Refining a minibinder against a bacterial nucleotidyl transferase domain

The target was a bacterial protein containing a polymerase nucleotidyl transferase domain. Its binding site spanned helices, strands and loops, and mixed hydrophobic side chains with acidic and basic ones.

Target sequence: MVDPTVVTVVRNYLQTLHDYGLEVRFGVVFGSWGHGKADEWSDIDLLVVSPRFDNQRNRRDVDLLWRLAARSDSRIEPIPCGERQWLEDNSSAIVEIARREGEPIHLPGQDNVVDAQNK

The starting minibinder had 70 residues and met this site mainly through its second and third helices.

Starting binder: QSLKEFLKDPNILYEAAELKVIAKFRYRRYKEKGDTKKAEIARKVVEINSSIIKIHKEFIKLEEEEEKKQ

Predicted structure:
Amino acid sequence: MVDPTVVTVVRNYLQTLHDYGLEVRFGVVFGSWGHGKADEWSDIDLLVVSPRFDNQRNRRDVDLLWRLAARSDSRIEPIPCGERQWLEDNSSAIVEIARREGEPIHLPGQDNVVDAQNK
Amino acid sequence: QSLKEFLKDPNILYEAAELKVIAKFRYRRYKEKGDTKKAEIARKVVEINSSIIKIHKEFIKLEEEEEKKQ
């Protein structure tokens, strides 16, 4: 289970990405923090799942990931992942690790948001 | 070509981050198997890429501080 302070830090970072115009579906925390073993390595390995990365990793968007990580919490090390890649790619070791061992983190309101359209 | 362009190149950052994550995974697998020699090599790969990432993060932070200062 991921440390709640890490969850808060990551959630705020994802919200910051959204506010700067990068559409984020969710993040996935994995690696040392995904197992509660922060003392070996202090970094927060974070897969950032976004449709912006489905076809090409735009250099500007990747730069934004890292610039905003540095402003938010320098432990965050973001790795871009396409939404289609997250759903369908079985050839990426990083994506497989994140699926197996990672903790998904959603933006506030994405867990049960129903846009004001009646259900 | 300059050192500044290299330190800011996002390709270097995400490649180092990817290699670091793979090396962390291999480190855990080798430790589980008791292969301490390969685990130590994987640990060194983690540390090398962590240093690359740290240097780039520090450079980004310094440039942002200079922008604020004007």

All structures and changes in binding described here came from computation, not from measurement. Each mutant was made from the best design so far, called the template, and compared with it. Residues belong to the binder unless marked as the target's.

1. Arg43→Gln/Glu64→Asp altered helix 3, where Arg43 formed a salt bridge with target Glu40 and Glu64 with target Arg71. The pair, when placed in the template, left predicted binding where it was. Gln43 only grazed target Trp41, and the shorter Asp64 hardly reached target Arg67 and Arg71, suggesting that the original bridges contributed little.

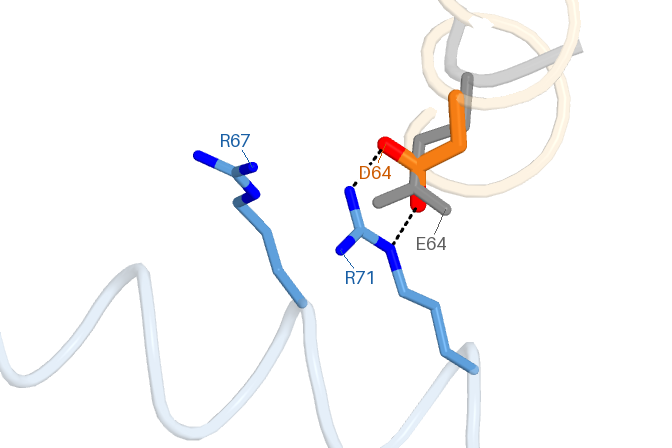
Glu64→Asp near target Arg67 and Arg71, with the old side chain gray, the new one orange and target residues blue. Here and below, any dashes link polar atoms that lie close in one sampled model; the discussion ignores those that don't recur across predictions.

2. Phe25→Tyr added a hydroxyl to a helix 2 ring that rested on target Ile97 and Arg100. Against the target, this form was predicted to perform on a par with the template. Tyr25 kept those contacts, reached target Glu101 and hydrogen-bonded to target Arg100. The new bond may only have replaced one made with water.

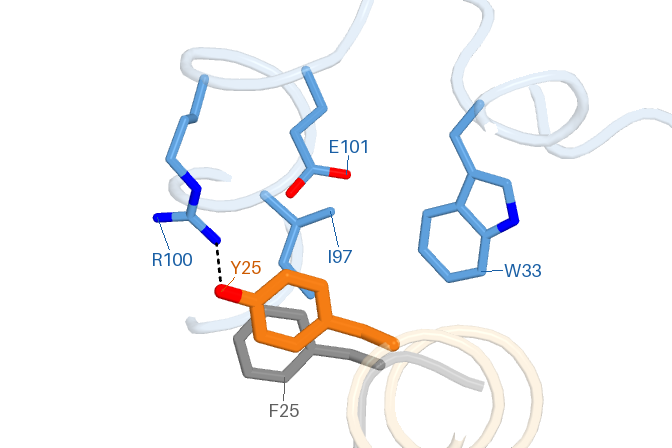
Phe25→Tyr with target Trp33, Ile97, Arg100 and Glu101.

3. Arg43→Phe put an aromatic ring in place of the partner of target Glu40. In the model, the binder bearing it engaged the target about as tightly as the template did. Phe43 lay against target Trp41, and Lys24 gained contact with target Trp33. The added packing may have offset the lost bridge, or neither mattered much.

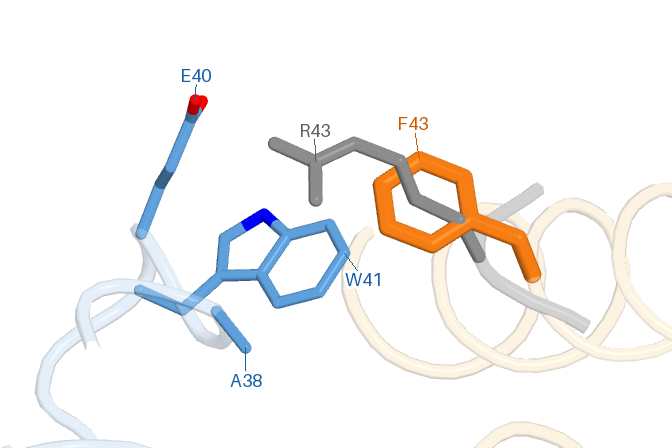
Arg43→Phe with target Ala38, Glu40 and Trp41.

4. Glu63→Asp shortened a helix 3 residue that had no lasting contact with the target. The takeaway was that computed binding held steady. Asp63 made no stable contact either, and it kept the same charge, so the interface probably felt little difference.

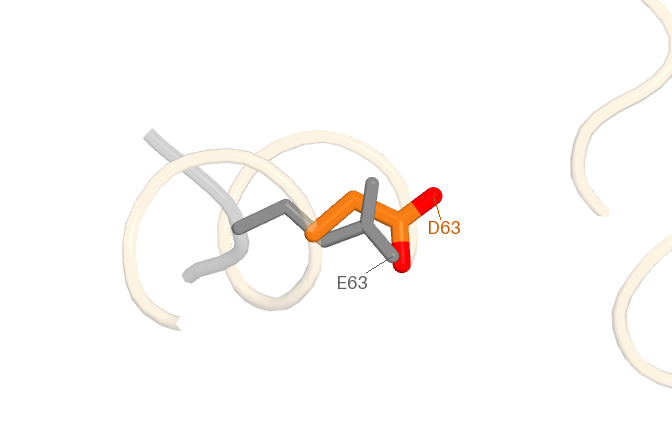
Glu63→Asp, with no target residue close enough to be drawn.

5. Phe25→Tyr/Ser50→Arg changed the ring on target Ile97 and Arg100 together with a helix 3 serine that made no steady contact. Given both, the binder was predicted to bind far better, and this mutant became the template. Tyr25 again hydrogen-bonded to target Arg100, while Arg50 lay against target Trp41 and formed a salt bridge with target Asp43. Nearby, Lys20 gained a bridge to target Asp45 and Lys24 to target Asp39. Because Tyr25 alone had been neutral, Arg50 was the likely source of the gain, perhaps with help from Tyr25. Arginine's long, flat-ended, positive side chain suits a tryptophan beside an acid.

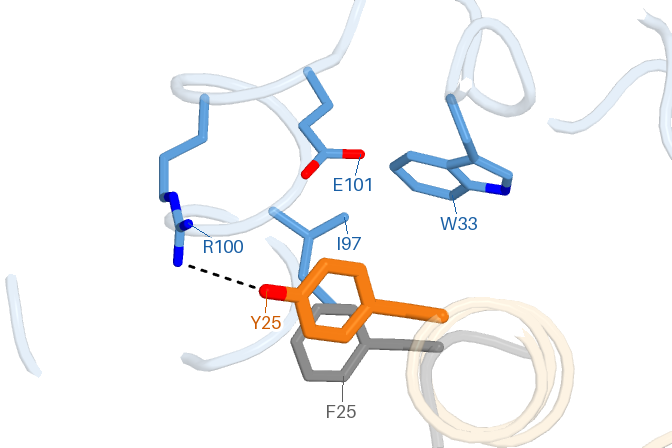
Phe25→Tyr with target Trp33, Ile97, Arg100 and Glu101.

6. Lys24→Arg/Glu47→Tyr involved a residue on each helix. On helix 2, Lys24 bridged target Asp39, Asp43 and Asp45 and touched target Trp41, to which Glu47 on helix 3 was hydrogen-bonded. Introducing the pair decreased predicted affinity. Arg24 kept only the bridge to target Asp45, and Tyr47 found no stable partner. Arginine's broader tip may have fitted the acidic cluster poorly, though the two mutations were not separated.

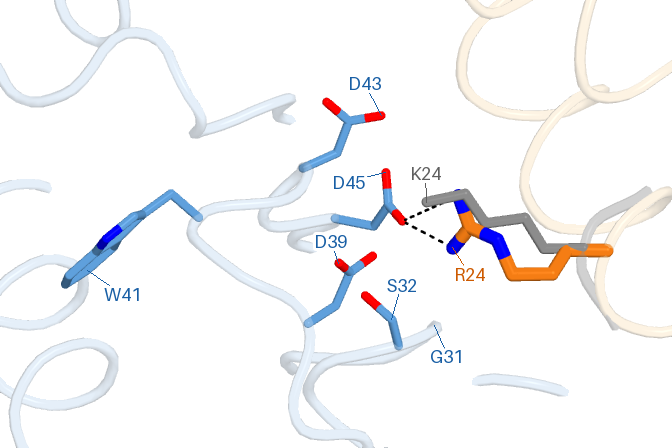
Lys24→Arg with target Gly31, Ser32, Asp39, Trp41, Asp43 and Asp45.

7. Arg28→Met/Glu63→Phe replaced residues that, in this template, formed salt bridges with target Glu101 and Arg67, respectively. The pair left modelled binding about where it was. Neither new side chain held a contact, although the backbone of Glu5 gained a hydrogen bond to target Arg59. The lost bridges were probably worth little, as is common for charge pairs exposed to water.

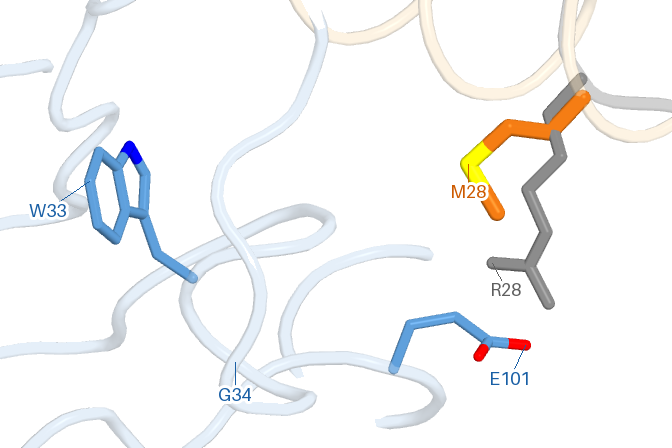
Arg28→Met with target Trp33, Gly34 and Glu101.

8. Ala17→Ile/Glu18→Asp changed neighbors on helix 2. Ala17 touched target Trp66 and Ile79, while Glu18 bridged target Arg57 and also touched target Ile79. This form was predicted to perform on a par with the template. Ile17 kept alanine's partners, Asp18 traded its contacts for target Ile94, and Tyr14 gained hydrogen bonds to target Trp66 and the backbone of target Pro78. Pro10 and Val21 each lost some packing, so gains and losses may have cancelled.

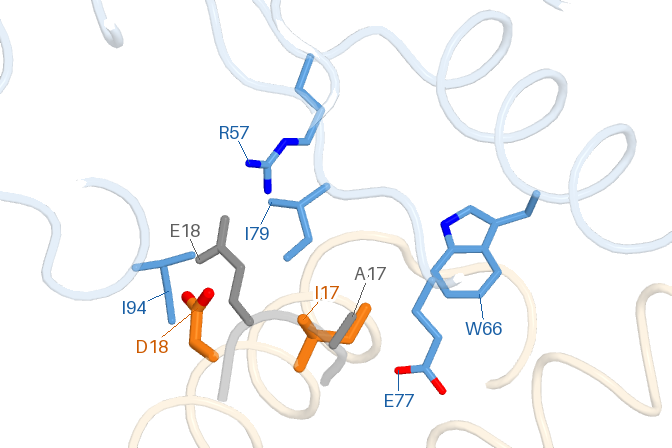
Ala17→Ile/Glu18→Asp with target Arg57, Trp66, Glu77, Ile79 and Ile94.

9. Val21→Phe/Lys57→Met altered a helix 2 valine nestled against target Phe30, Asp45 and Ile94, and a helix 3 lysine that bridged target Glu77 and hydrogen-bonded to the backbone of target Ser74. The binder bearing both was predicted to engage the target far less tightly than the template did. Phe21 additionally reached target Ile97, while Met57 lay against target Trp66, Ala69, Ala70 and Ser74 without lysine's polar bonds. Crowding at position 21, the lost charge at 57, or both could have outweighed the extra packing.

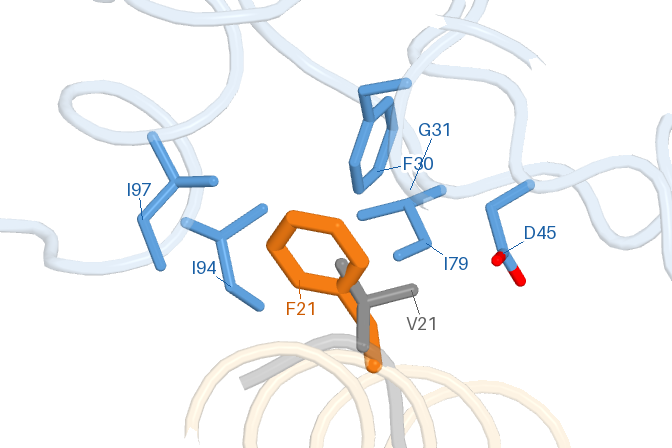
Val21→Phe with target Phe30, Gly31, Asp45, Ile79, Ile94 and Ile97.

10. Lys24→Glu reversed the charge facing target Asp39, Asp43 and Asp45, beside target Trp41. Here, predicted binding deteriorated. Glu24 lost the bridges and sat close to target Asp43 and Asp45, which probably repelled it. Since arginine had also appeared in a poorer mutant, this position seemed to favor lysine's shape as well as its charge.

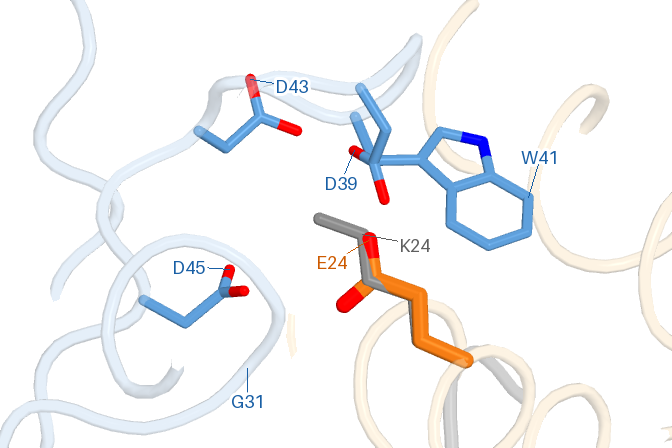
Lys24→Glu with target Gly31, Asp39, Trp41, Asp43 and Asp45.

11. Leu13→Ala trimmed a helix 2 side chain that rested on target Trp66. With this mutation the binder was expected to bind better, and it became the template. Ala13 still touched target Trp66, and His56 and Ile60 of helix 3 now did too. The smaller residue probably let both helices settle around the indole ring.

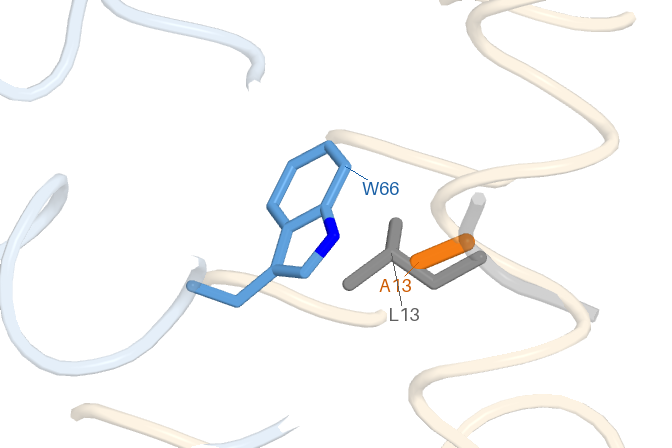
Leu13→Ala with target Trp66.

12. Asn11→Phe enlarged a helix 2 residue that only brushed target Arg57, Arg59 and Val62. Introducing it left computed affinity essentially unchanged. Phe11 packed against all of these and target Asn58, but elsewhere Glu47 came near the like-charged target Glu40. A ring on this largely polar patch may have offered little hydrophobic benefit.

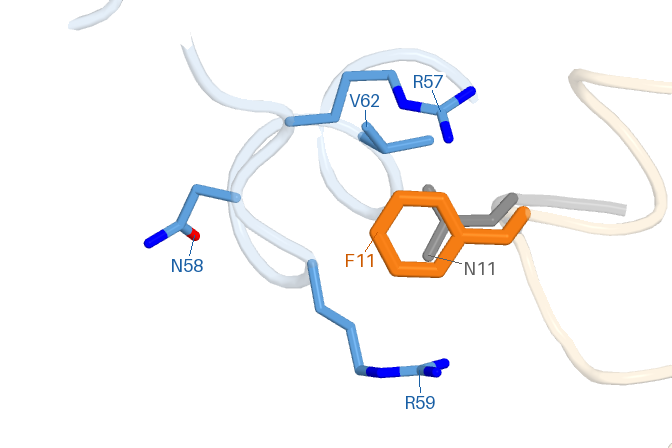
Asn11→Phe with target Arg57, Asn58, Arg59 and Val62.

13. Tyr14→Ala/Lys31→Arg changed two helix 2 positions. Tyr14 lay against target Arg57, Val62 and Pro80, whereas Lys31 had no steady partner. The pair shifted predicted binding favorably and was carried into the template. Ala14 retained only target Pro80, Arg31 remained unengaged, and Ile22 regained contact with target Ile94. Removing the ring may have let the helix seat better, but the contacts did not clearly explain the gain, and neither mutation was tried alone.

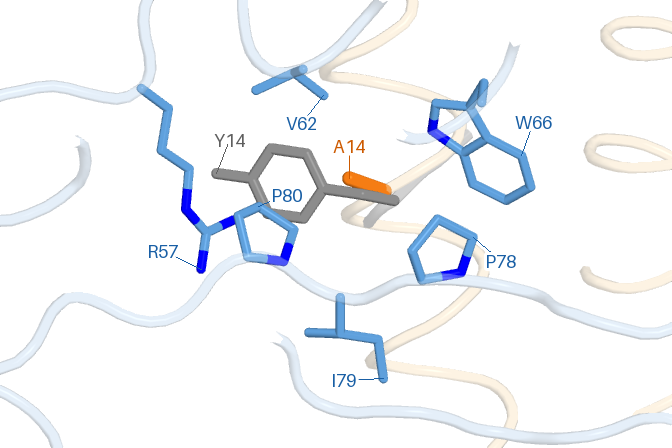
Tyr14→Ala with target Arg57, Val62, Trp66, Pro78, Ile79 and Pro80.

14. Ala13→Leu/Arg50→Ser restored the starting residues where Ala13 touched target Trp66 and Arg50 engaged target Trp41 and Asp43. This form was predicted to perform far worse than the template. Ser50 made no lasting contact, and Lys20 lost its bridge to target Asp45. Leu13 still met target Trp66, but His56's packing and Pro10's backbone hydrogen bond to that ring disappeared. Both reversals probably contributed, in line with mutants 5 and 11.

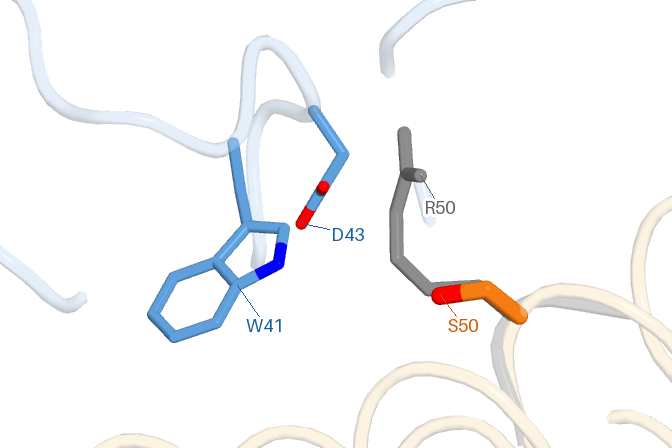
Arg50→Ser with target Trp41 and Asp43.

15. Arg50→Tyr/Ile60→Phe placed aromatic rings on helix 3, where Arg50 met target Trp41 and Asp43 and Ile60 met target Trp66. In the model, this binder engaged the target less tightly than the template did. Tyr50 held no contact, Phe60 lay against target Arg67 and Ala70 instead, and Pro10 and His56 lost their hold on target Trp66. Either mutation could have been responsible, since a ring neither replaced arginine's charge nor kept isoleucine's fit.

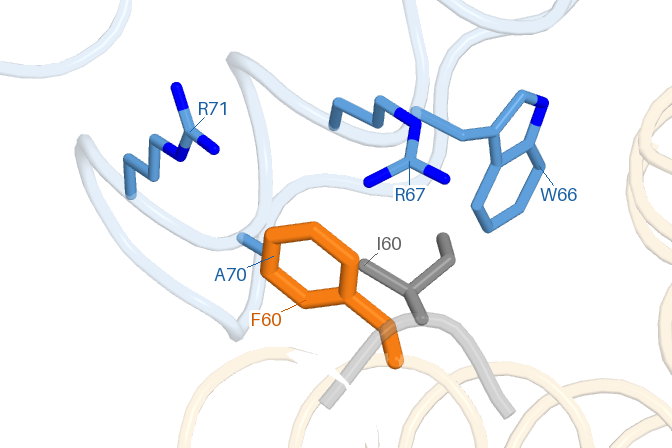
Ile60→Phe with target Trp66, Arg67, Ala70 and Arg71.

16. His56→Ile/Glu64→Tyr replaced a helix 3 histidine lying on target Trp66 and a glutamate bridging target Arg67 and Arg71. By prediction, binding deteriorated. Neither new residue kept a contact, Pro10 and Ile60 lost target Trp66, and Glu63 lost target Arg67. Disturbed packing around the tryptophan was a plausible cause, although losing the negative charge at 64, which mutant 1 had preserved, may also have mattered.

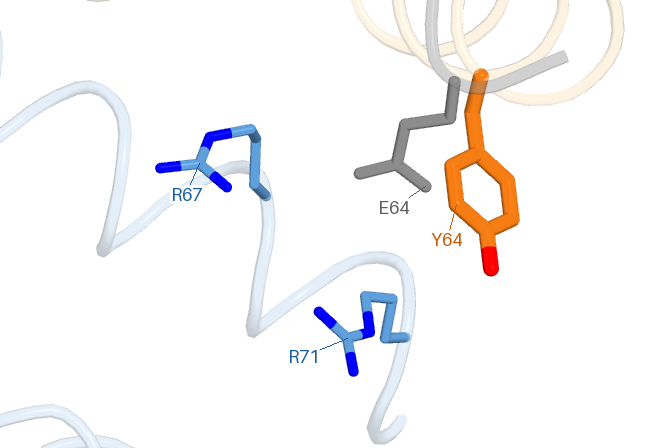
Glu64→Tyr with target Arg67 and Arg71.

17. Val46→Ile/Glu47→Ile changed helix 3 residues that respectively packed against and hydrogen-bonded to target Trp41. Given both, the binder was expected to bind much as the template did. Neither isoleucine stayed in contact, and Tyr27 also lost target Trp41. These contacts appeared dispensable, which pointed to Arg24 as the likelier problem in mutant 6.

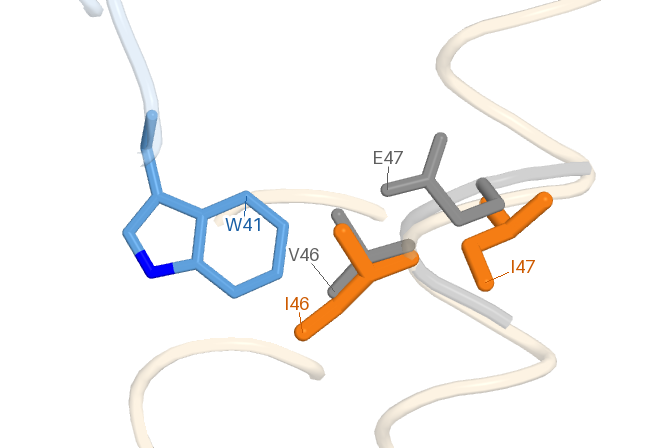
Val46→Ile/Glu47→Ile with target Trp41.

The best design overall was mutant 13, carrying Leu13→Ala/Tyr14→Ala/Phe25→Tyr/Lys31→Arg/Ser50→Arg. It was predicted to bind far better than the starting binder, with a confidently modelled interface.

Final binder: QSLKEFLKDPNIAAEAAELKVIAKYRYRRYREKGDTKKAEIARKVVEINRSIIKIHKEFIKLEEEEEKKQ

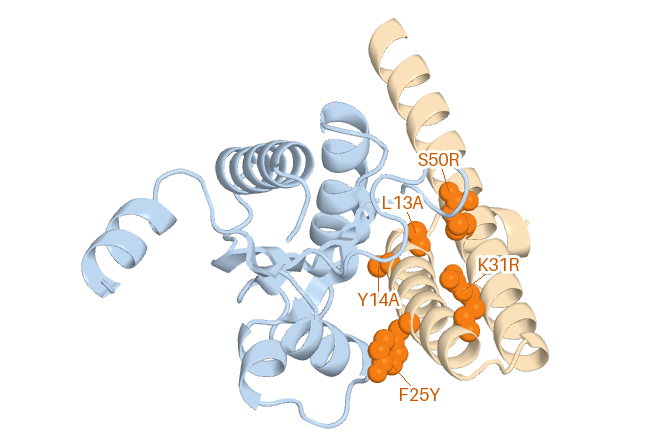
The final complex, with the target pale blue, the binder pale orange and side chains that differ from the start as orange spheres.

For this target, the predictions favored positive side chains facing its acidic residues: Lys24 at target Asp43 and Asp45, and Arg50 at target Asp43 and Trp41. Lys20 and Lys57 extended that pattern to target Glu77, though Lys20 was never varied and Lys57 never alone. Around target Trp66, they favored a small residue at 13, apparently leaving room for His56 and Ile60. The better designs also kept a compact Val21 against target Phe30 and Ile94 and an aromatic ring at 25 on target Ile97, and the best had alanine at 14.

The predictions argued against an acid at 24 and a return to leucine at 13. Less certainly, because the mutations came in pairs, they disfavored arginine at 24, uncharged residues at 50 and 57, bulky rings at 21 and 60, and replacing His56 and Glu64 with uncharged, hydrophobic side chains. Positions 11, 28, 43, 46, 47 and 63 tolerated change, and added contacts alone did not reliably improve predicted binding.